The target here is a putative salivary lipocalin from Triatoma, a genus of blood-feeding kissing bugs, and the binder is a 70-residue, three-helix miniprotein. Structures and outcomes alike are computed, not measured: better or worse means how a structure prediction model scores each variant's interface.

Target sequence: MKTIIAVTLLGILMHAYAKECELKQPASNFNSDQYFSIPRVYVTHSKTGQQEVVCRKYETTKNEDGTSVTVTSPDGGTSSGPTVTCTNTPKTDKNGQFSIECVLPQGGTYQVSSSVLATDNQNYAVLQRCDTSGQEDILVLQTNKDGVNEAVTKYIEGQGWNINDWMSRGKANC

Starting binder: SLSREEILRRLRRIKADLEAMIAAGRPAPNFLAIEKEFIDLKAQADPDDPELQAIEAEIQEAFIHLYKQQ

Predicted structure:
């Protein structure tokens, strides 16, 4: 009885505090040279975010040292969100995972970790983000801001997710 | 140029506005104007003043909180 009670309490505490964001395995076909050569993608869907997460564009420049710089900014007629400059540093021995430091216009900084869960290295990506507080979001990035690539839909459904439940550019009326 | 006390007064107002946005769960429409005002005030503030440093740090944490929700 005491052992069962102790195990039960630990399990309850682990559920209450252990909603951690662990990076999922990246796409096995991830190619950093091709992926970071995509000059611009749009955030078309967000699994957990509000309207402010979509209606944004990402513009990336590769550095010579293997890092890349992504500038995120508003995209859409009603969008008034911020511009953020982020540096993507590849994680050692994990092709498709990154440590990301973002600098705000006022000089504040924050860090996230990311995993590119699915991509064709050309037109789309499904990107997992984990912040330092353990919060997760999953983004759909596409070169075409209208609709959703069929490969994205297939990947999302294969994970047991329903992309129709996600925030989207259409729902936000970008 | 603004006095130290006027800079502090305006920074306190910015902090209160950002706290209201955090409580609302999203930035208000004037978010970028508030950010621009903060940048301008920060450029005027004595960088070695501990009271200005403290409120600037609080405001930066509020911006980070709001930005991470984007």
């Amino acid at each position: 009885m005491k052992t069962i009670i102790a195990v039960t309490l630990l399990g309850i505490l682990m559920h209450a505090y252990a909603k951690e964001c662990e990076l999922k395995q990246p796409a096995s076909n991830f190619n950093s040279d091709q992926y970071f050569s995509i000059p611009r993608v749009y955030v078309t869907h967000s699994k957990t975010g509000q309207q402010e997460v979509v209606c944004r564009k990402y513009e990336t420049t590769k550095n010579e040292d293997g890092t890349s710089v992504t500038v995120t900014s508003p995209d859409g007629g009603t969008s008034s969100g911020p511009t953020v400059t982020c540096t993507n540093t590849p994680k050692t021995d994990k092709n498709g995972q990154f440590s990301i430091e973002c600098v705000l216009p006022q000089g504040g900084t924050y860090q996230v970790s990311s995993s590119v869960l699915a991509t064709d290295n050309q037109n789309y990506a499904v990107l997992q983000r984990c912040d330092t507080s353990g919060q997760e979001d999953i983004l759909v990035l596409q070169t075409n801001k209208d609709g959703v690539n069929e490969a994205v839909t297939k990947y999302i459904e294969g994970q047991g997710w329903n992309i129709n439940d996600w925030m989207s550019r259409g729902k936000a009326n970008c | 140029s603004l006095s130290r006390e006027e800079i502090l007064r305006r920074l306190r107002r910015i902090k209160a506005d950002l706290e209201a946005m955090i409580a609302a769960g999203r930035p208000a429409p004037n978010f970028l104007a508030i950010e621009k005002e903060f940048i301008d005030l920060k450029a005027q503030a004595d960088p070695d003043d501990p009271e200005l440093q403290a409120i600037e740090a609080e405001i930066q944490e509020a911006f980070i909180h709001l930005y991470k929700q984007q």

The starting design leans on the target with helices 2 and 3 plus the loop before helix 2 and the C-terminal tail, while helix 1 makes no steady contact. Much of the interface gathers around the target's Gln106, which meets the binder's Glu35, Phe38, Ile39, Lys42 and Phe63. Further along, the binder's Tyr67 lies against the target's Pro82, Val84, Leu104 and Pro105, and its Lys68 sits on Tyr110 and Asp131. At the edges, the binder's Pro27 and Gln70 both rest on the target's Glu52. Each variant below is built on the running best, and its mutations are kept only if it is predicted to beat that design.

The first variant combines I39Y and Q69W. Ile39, on helix 2, sits against the target's Pro105 and Gln106, while Gln69, in the tail, only grazes Val53. Taken on their own, these two mutations appear to disfavor binding, and by a large predicted margin, so the starting design stays the running best. The model no longer settles on a reliable placement for the binder, so there are no new contacts to interpret. Both replacements are bulky aromatics, and the interface may lack room for them, though the pair can't be separated.

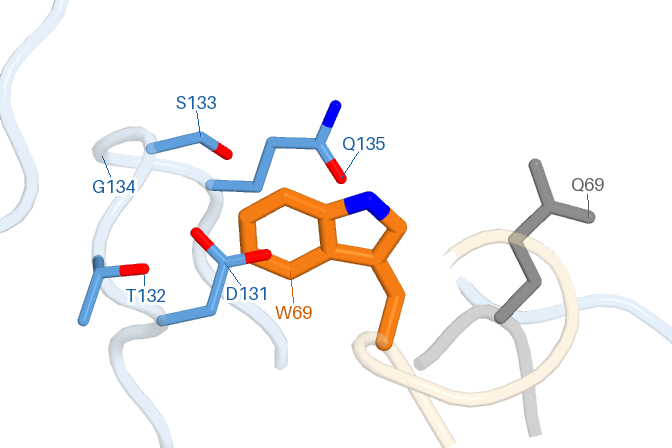
Close-up of Q69W laid onto the earlier design's pose, with the old side chain in gray, the new one in orange and the target's residues, Asp131 to Gln135, in blue. Only one of the repeated predictions is pictured each time, with dashes for its possible hydrogen bonds; the text follows the consensus of the predictions, so the two can differ.

Next come L32H, E35L and Q70F together. On helix 2, Leu32 rests on the target's Ser80 and Pro82, and Glu35 touches Pro105 and Gln106 while hydrogen-bonding to Gln106. Gln70 lies on Glu52 and Pro82, and its backbone hydrogen-bonds to Arg129. This one is probably a worse binder, by a plain predicted margin, and the running best doesn't change. His32 now only brushes Ser80 and Gly81. Leu35 keeps its packing but not the hydrogen bond, and Phe70 keeps its packing while the backbone bond to Arg129 disappears. The binder's Gln60 picks up a hydrogen bond to Gln106, but Lys42 loses its own bond to that residue's backbone. A likely contributor is that leucine can't hydrogen-bond through its side chain as glutamate does.

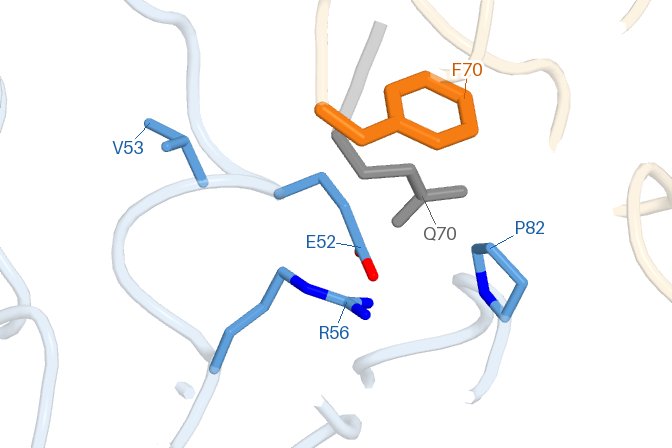
Close-up of Q70F, with the target's Glu52, Val53, Arg56 and Pro82.

Now I14S, G25M and P27F. Ile14 is on helix 1 and Gly25 in the loop before helix 2, and neither has steady contact with the target. Pro27, in the same loop, rests on Glu52. The triple variant is predicted to gain affinity, a plain improvement, so all three mutations carry forward. Met25 now reaches the target's Gln50, and Phe27 covers Pro82 as well as Glu52. Elsewhere, the binder's Gln60 hydrogen-bonds to Gln106 and Tyr67 adds Tyr110. The larger side chains at 25 and 27 probably help by covering more of the target, but no variant tests them separately, and Ser14 still touches nothing there.

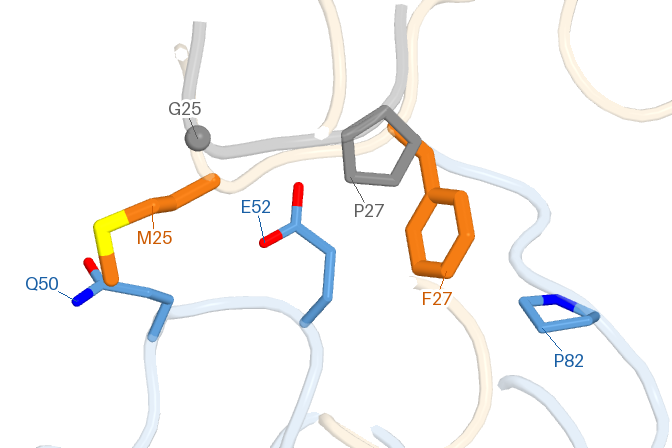
Close-up of P27F and G25M, with the target's Gln50, Glu52 and Pro82.

On that new background, the mutations are L32F and Y67D. Leu32 now makes only light contact with the target's Pro82. Tyr67, on helix 3, is much busier, packing against Pro82, Val84, Leu104, Pro105 and Tyr110. Within the binder, this pair of changes is predicted to decrease affinity for the target sharply, and it isn't kept. The modelled pose is too uncertain to read contacts from. The probable trouble is Asp67, a small charged group where a broad aromatic ring had covered a largely greasy patch, although L32F may contribute.

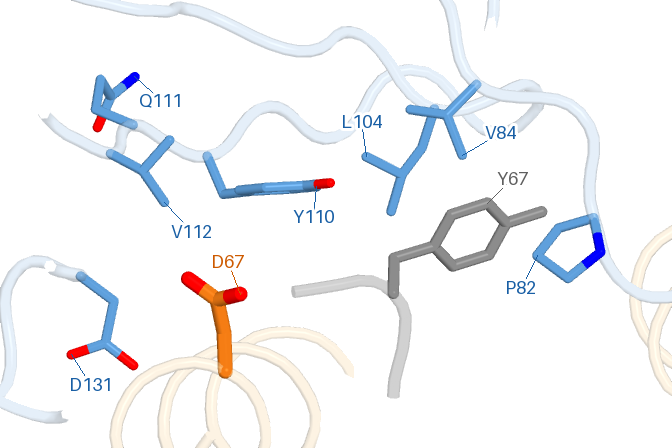
Close-up of Y67D laid onto the earlier design's pose, with target residues including Pro82, Val84, Leu104 and Tyr110.

The next variant carries F31H, E35D and F63E. Phe31 packs on the target's Pro82, Glu35 holds Gln106 by packing and a hydrogen bond while also touching Pro105, and Phe63, on helix 3, packs on Gln106. The binder is changed at three places, and what is predicted to follow for binding is severe impairment, so the running best stands. His31 keeps Pro82 and adds a side-chain hydrogen bond to the backbone of Gly81. Asp35, however, has no steady contact left, and Glu63 only skims Leu104 and Gln106. Aspartate has the same charge as glutamate but is shorter, which may be why the hold on Gln106 is lost.

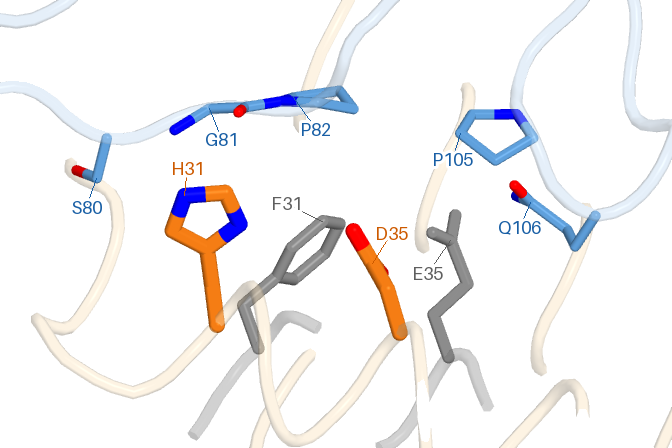
Close-up of F31H and E35D, with the target's Ser80, Gly81, Pro82, Pro105 and Gln106.

What is modeled in this case is R26Y with K42D. Arg26, in the loop before helix 2, lightly touches the target's Glu52, and Lys42, near the far end of helix 2, has light contact with Gln106. The pair appears to impair predicted binding badly, and neither mutation is adopted. No dependable pose comes out, so the new contacts are unknown. Charge offers a plausible reason: tyrosine gives up a positive group beside an acidic target residue, and K42D turns a positive side chain negative. Which of the two matters more can't be told.

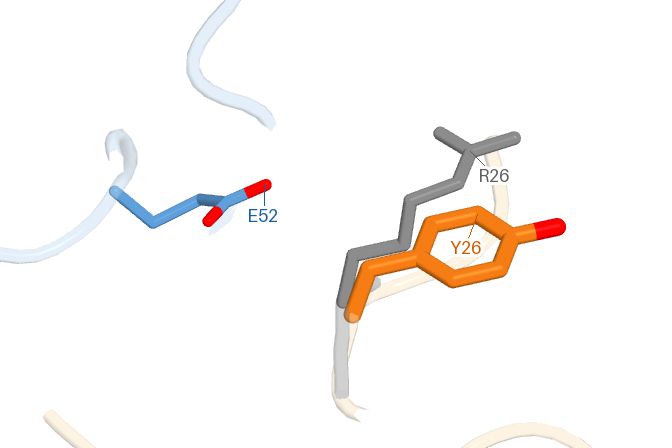
Close-up of R26Y, with the target's Glu52.

I39L and I64A are both modest changes on paper. Ile39 packs on the target's Pro105 and Gln106, while Ile64, on helix 3, makes light contact with Leu104, Gly108, Thr109 and Tyr110. Taken on their own, the two appear to disfavor binding, with a large predicted loss, and the design reverts to the running best. The model can't place this variant with confidence either. Alanine is much smaller than isoleucine, so a gap at position 64 is a reasonable guess, but the contacts don't show whether I39L does harm too.

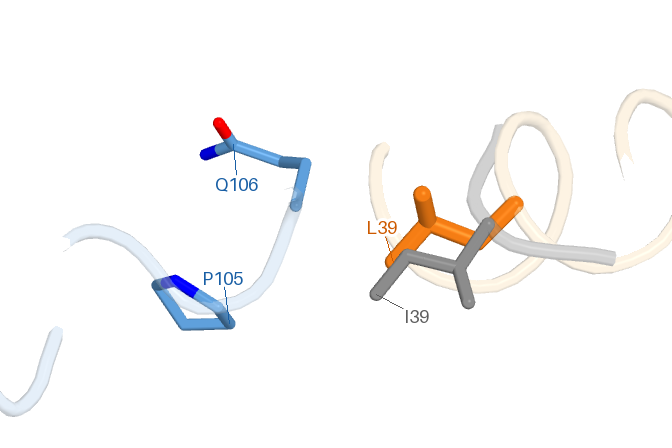
Close-up of I39L laid onto the earlier design's pose, with the target's Pro105 and Gln106.

E35Y and Q70W put two large aromatics on the interface. Glu35 still packs on Pro105 and Gln106 and hydrogen-bonds to Gln106. Gln70 now packs on the target's Arg56 and Pro82, with its backbone hydrogen-bonded to Arg129. The combination is probably a much worse binder by the model's reckoning, and it is dropped. Its pose is unreliable, so what the new rings touch is unclear. Size is the simplest suspect, as both replacements are far bulkier than the residues they displace.

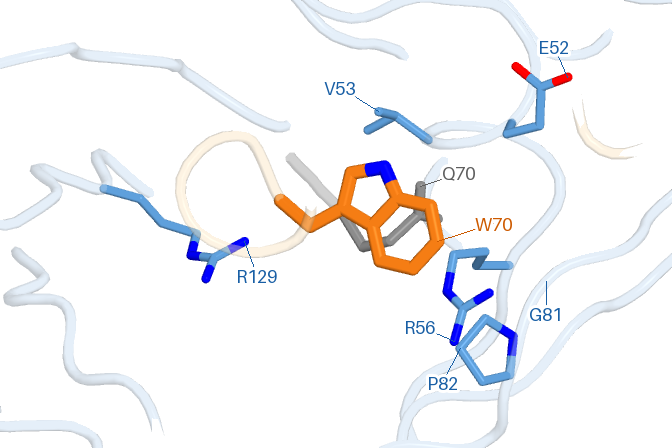
Close-up of Q70W, with target residues including Glu52, Arg56, Pro82 and Arg129.

R26E and L32K both alter charge. Arg26 has its light contact with the target's Glu52, and Leu32 has a similarly light one with Pro82. The variant is predicted to lose affinity, plainly but not drastically, and the running best is unchanged. Glu26 has no steady contact, and Lys32 drifts to a faint touch on Ser80 and Gly81. Placing a negative side chain near the target's own Glu52 probably invites repulsion, though L32K could share the blame.

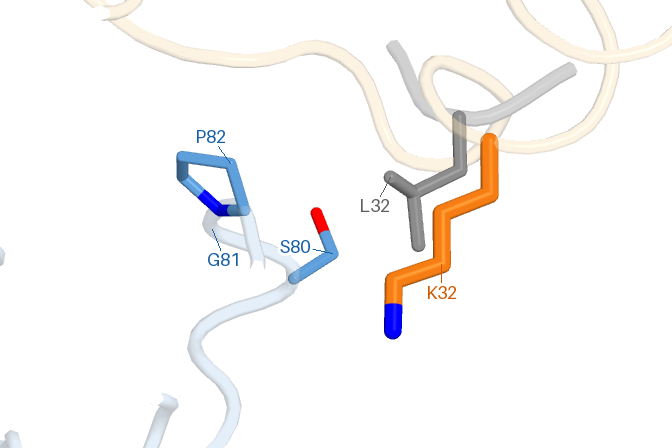
Close-up of L32K, with the target's Ser80, Gly81 and Pro82.

R26W and I39F go in together. Arg26 is the residue brushing the target's Glu52, and Ile39 is the one packed on Pro105 and Gln106. Within the binder, these changes are predicted to decrease affinity for the target by a wide margin, and they go no further. Once more the model gives no trustworthy docking. Tryptophan removes the positive charge near Glu52, which may hurt, but the larger ring at position 39 is an equally good candidate.

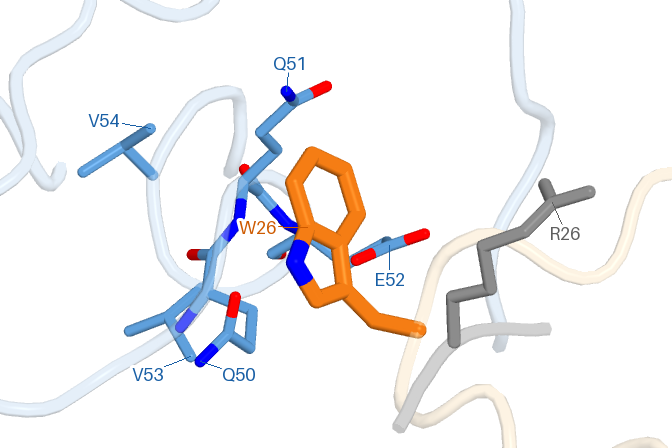
Close-up of R26W laid onto the earlier design's pose, with the target's Gln50, Gln51, Glu52, Val53 and Val54.

K68R and Q70K sit close together at the C-terminal end. Lys68 packs on the target's Tyr110, and Gln70 packs on Arg56 and Pro82 while its backbone bonds to Arg129. The binder is changed at both positions, and the expected consequence for binding is strong impairment, so Lys68 and Gln70 stay. The predicted placement falls apart, leaving no contacts to compare. Lys70 would bring a positive charge toward the target's Arg56 and Arg129, and repulsion there is a fair inference. K68R preserves the charge, so its part is harder to judge.

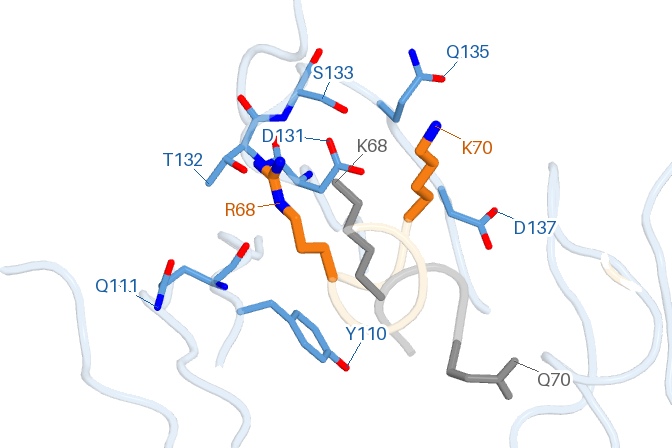
Close-up of Q70K and K68R laid onto the earlier design's pose, with target residues including Tyr110, Asp131 and Ser133.

F31L and Q69S make both side chains smaller. Phe31 packs on the target's Pro82, and Gln69 has only a faint contact with Val53. What is modeled here appears to enhance predicted binding to the target, by a plain step, and both mutations join the running best. Leu31 no longer has steady contact, while Ser69 lightly touches Val53 and Arg129. Around them, Arg26 packs on Gln51, Leu32 packs on Ser80, and the backbone of Lys68 hydrogen-bonds to Arg129. In exchange, Tyr67 gives up Val84 and Tyr110, and Gln70 loses its backbone bond to Arg129. With gains and losses this mixed, the contacts don't really explain the result.

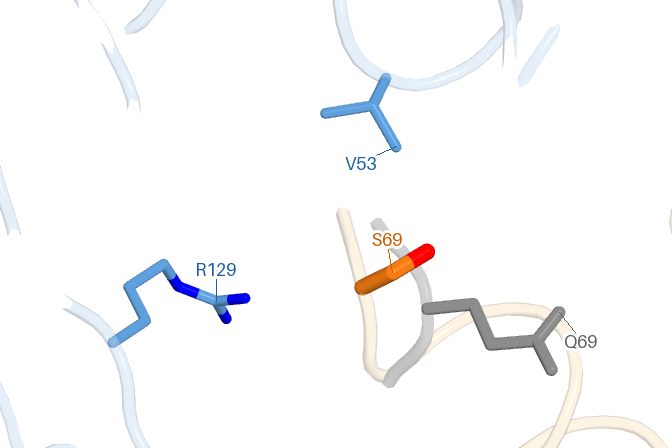
Close-up of Q69S, with the target's Val53 and Arg129.

The next set is F27L, F63A and K68L. Phe27 packs on the target's Glu52, Gly81 and Pro82, and its backbone hydrogen-bonds to Glu52. Phe63 packs on Gln106. Lys68 packs on Tyr110, forms a salt bridge with Asp131 and has its backbone bond to Arg129. Taken on their own, the three mutations appear to disfavor binding, with a large predicted drop, and none is retained. The pose is again too unsure to describe. Leucine can't form the salt bridge to Asp131, a likely cost, but two aromatic rings vanish at the same time.

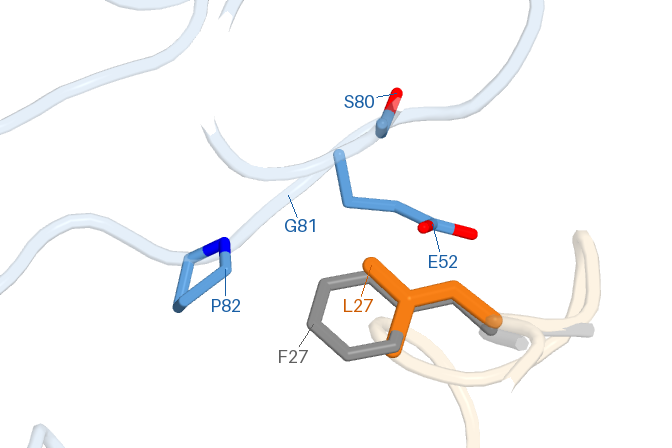
Close-up of F27L laid onto the earlier design's pose, with the target's Glu52, Ser80, Gly81 and Pro82.

R12Q, I59V and S69Q fall mostly away from the target. Arg12, on helix 1, and Ile59, on helix 3, have no steady contact with it, and Ser69 only grazes Val53 and Arg129. This is probably a neutral change: the prediction comes out about level, and the running best is left as it is. Gln12 and Val59 remain clear of the target, and Gln69 adds just a faint touch on Gln135. Little of the interface is altered, which fits the flat result.

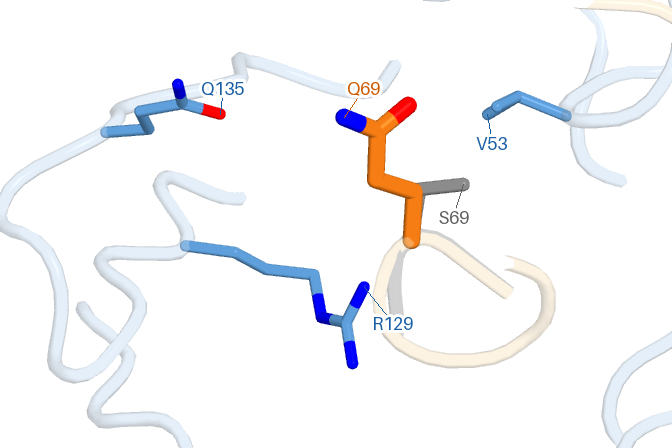
Close-up of S69Q, with the target's Val53, Arg129 and Gln135.

E35N, K42R and Y67K all fall on contact residues. Glu35 packs on Pro105 and Gln106 and hydrogen-bonds to Gln106. The side chain of Lys42 hydrogen-bonds to the backbone of Gln106. Tyr67 packs on Pro82 and Leu104, and its backbone bonds to Tyr110. The variant is predicted to lose a great deal of affinity, so the running best keeps all three original residues. The model finds no convincing arrangement to inspect. Lysine at 67 lacks the aromatic ring that covers Pro82 and Leu104, a probable part of the loss, but the other two mutations can't be cleared.

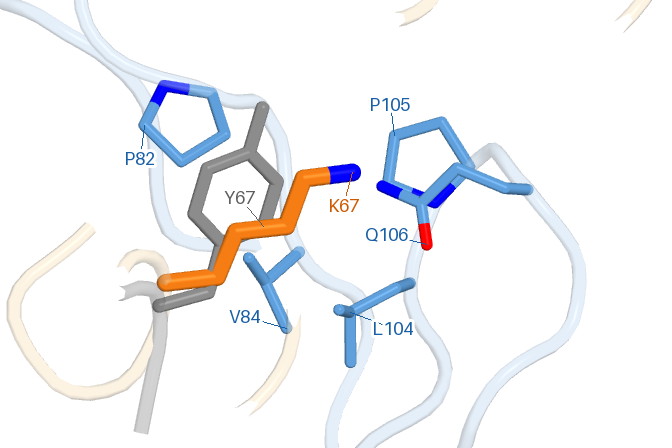
Close-up of Y67K laid onto the earlier design's pose, with the target's Pro82, Val84, Leu104, Pro105 and Gln106.

The overall best is therefore the start plus I14S, G25M, P27F, F31L and Q69S, predicted to be far better than where it began.

Final binder: SLSREEILRRLRRSKADLEAMIAAMRFAPNLLAIEKEFIDLKAQADPDDPELQAIEAEIQEAFIHLYKSQ

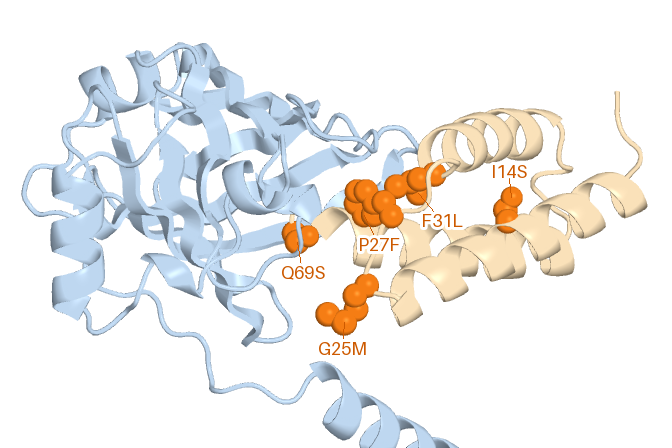
The whole final complex, with the target in pale blue, the binder in pale orange and the side chains that differ from the start as orange spheres.

As for what this target wants from a binder, the predictions favor a firm grip on its Gln106. Glu35 does that by packing and hydrogen bonding, and Leu, Asp, Tyr and Asn all sit in losing variants, so both its length and its acid group look worth keeping. Phe38, Ile39, Lys42 and Phe63 surround the same residue. Every change tried at 39, 42 or 63 belongs to a losing combination, even the mild I39L and K42R, so the safe reading is to leave them alone, without claiming that each is essential.

Position 67 wants an aromatic ring over the target's Pro82 and Leu104; the charged replacements Asp and Lys both appear in heavy predicted losses. Lysine at 68 suits the pairing with Asp131, and neither Arg nor Leu comes through, though always with partners. Gln70 is best kept, since Phe, Trp and Lys all accompany losses. Position 26 favors a positive charge, which in the final model forms a salt bridge with the target's Glu52.

In the loop before helix 2, larger side chains at 25 and 27 look useful for covering Gln50, Glu52 and Pro82. Leu32 does better than His, Phe or Lys in the combinations tried. Position 31 doesn't need its aromatic ring, and 69 tolerates small or polar residues, while the one variant with Trp there fails. The main things to avoid are negative charge near Glu52, added positive charge near Arg56 and Arg129, and the loss of several contact residues at once.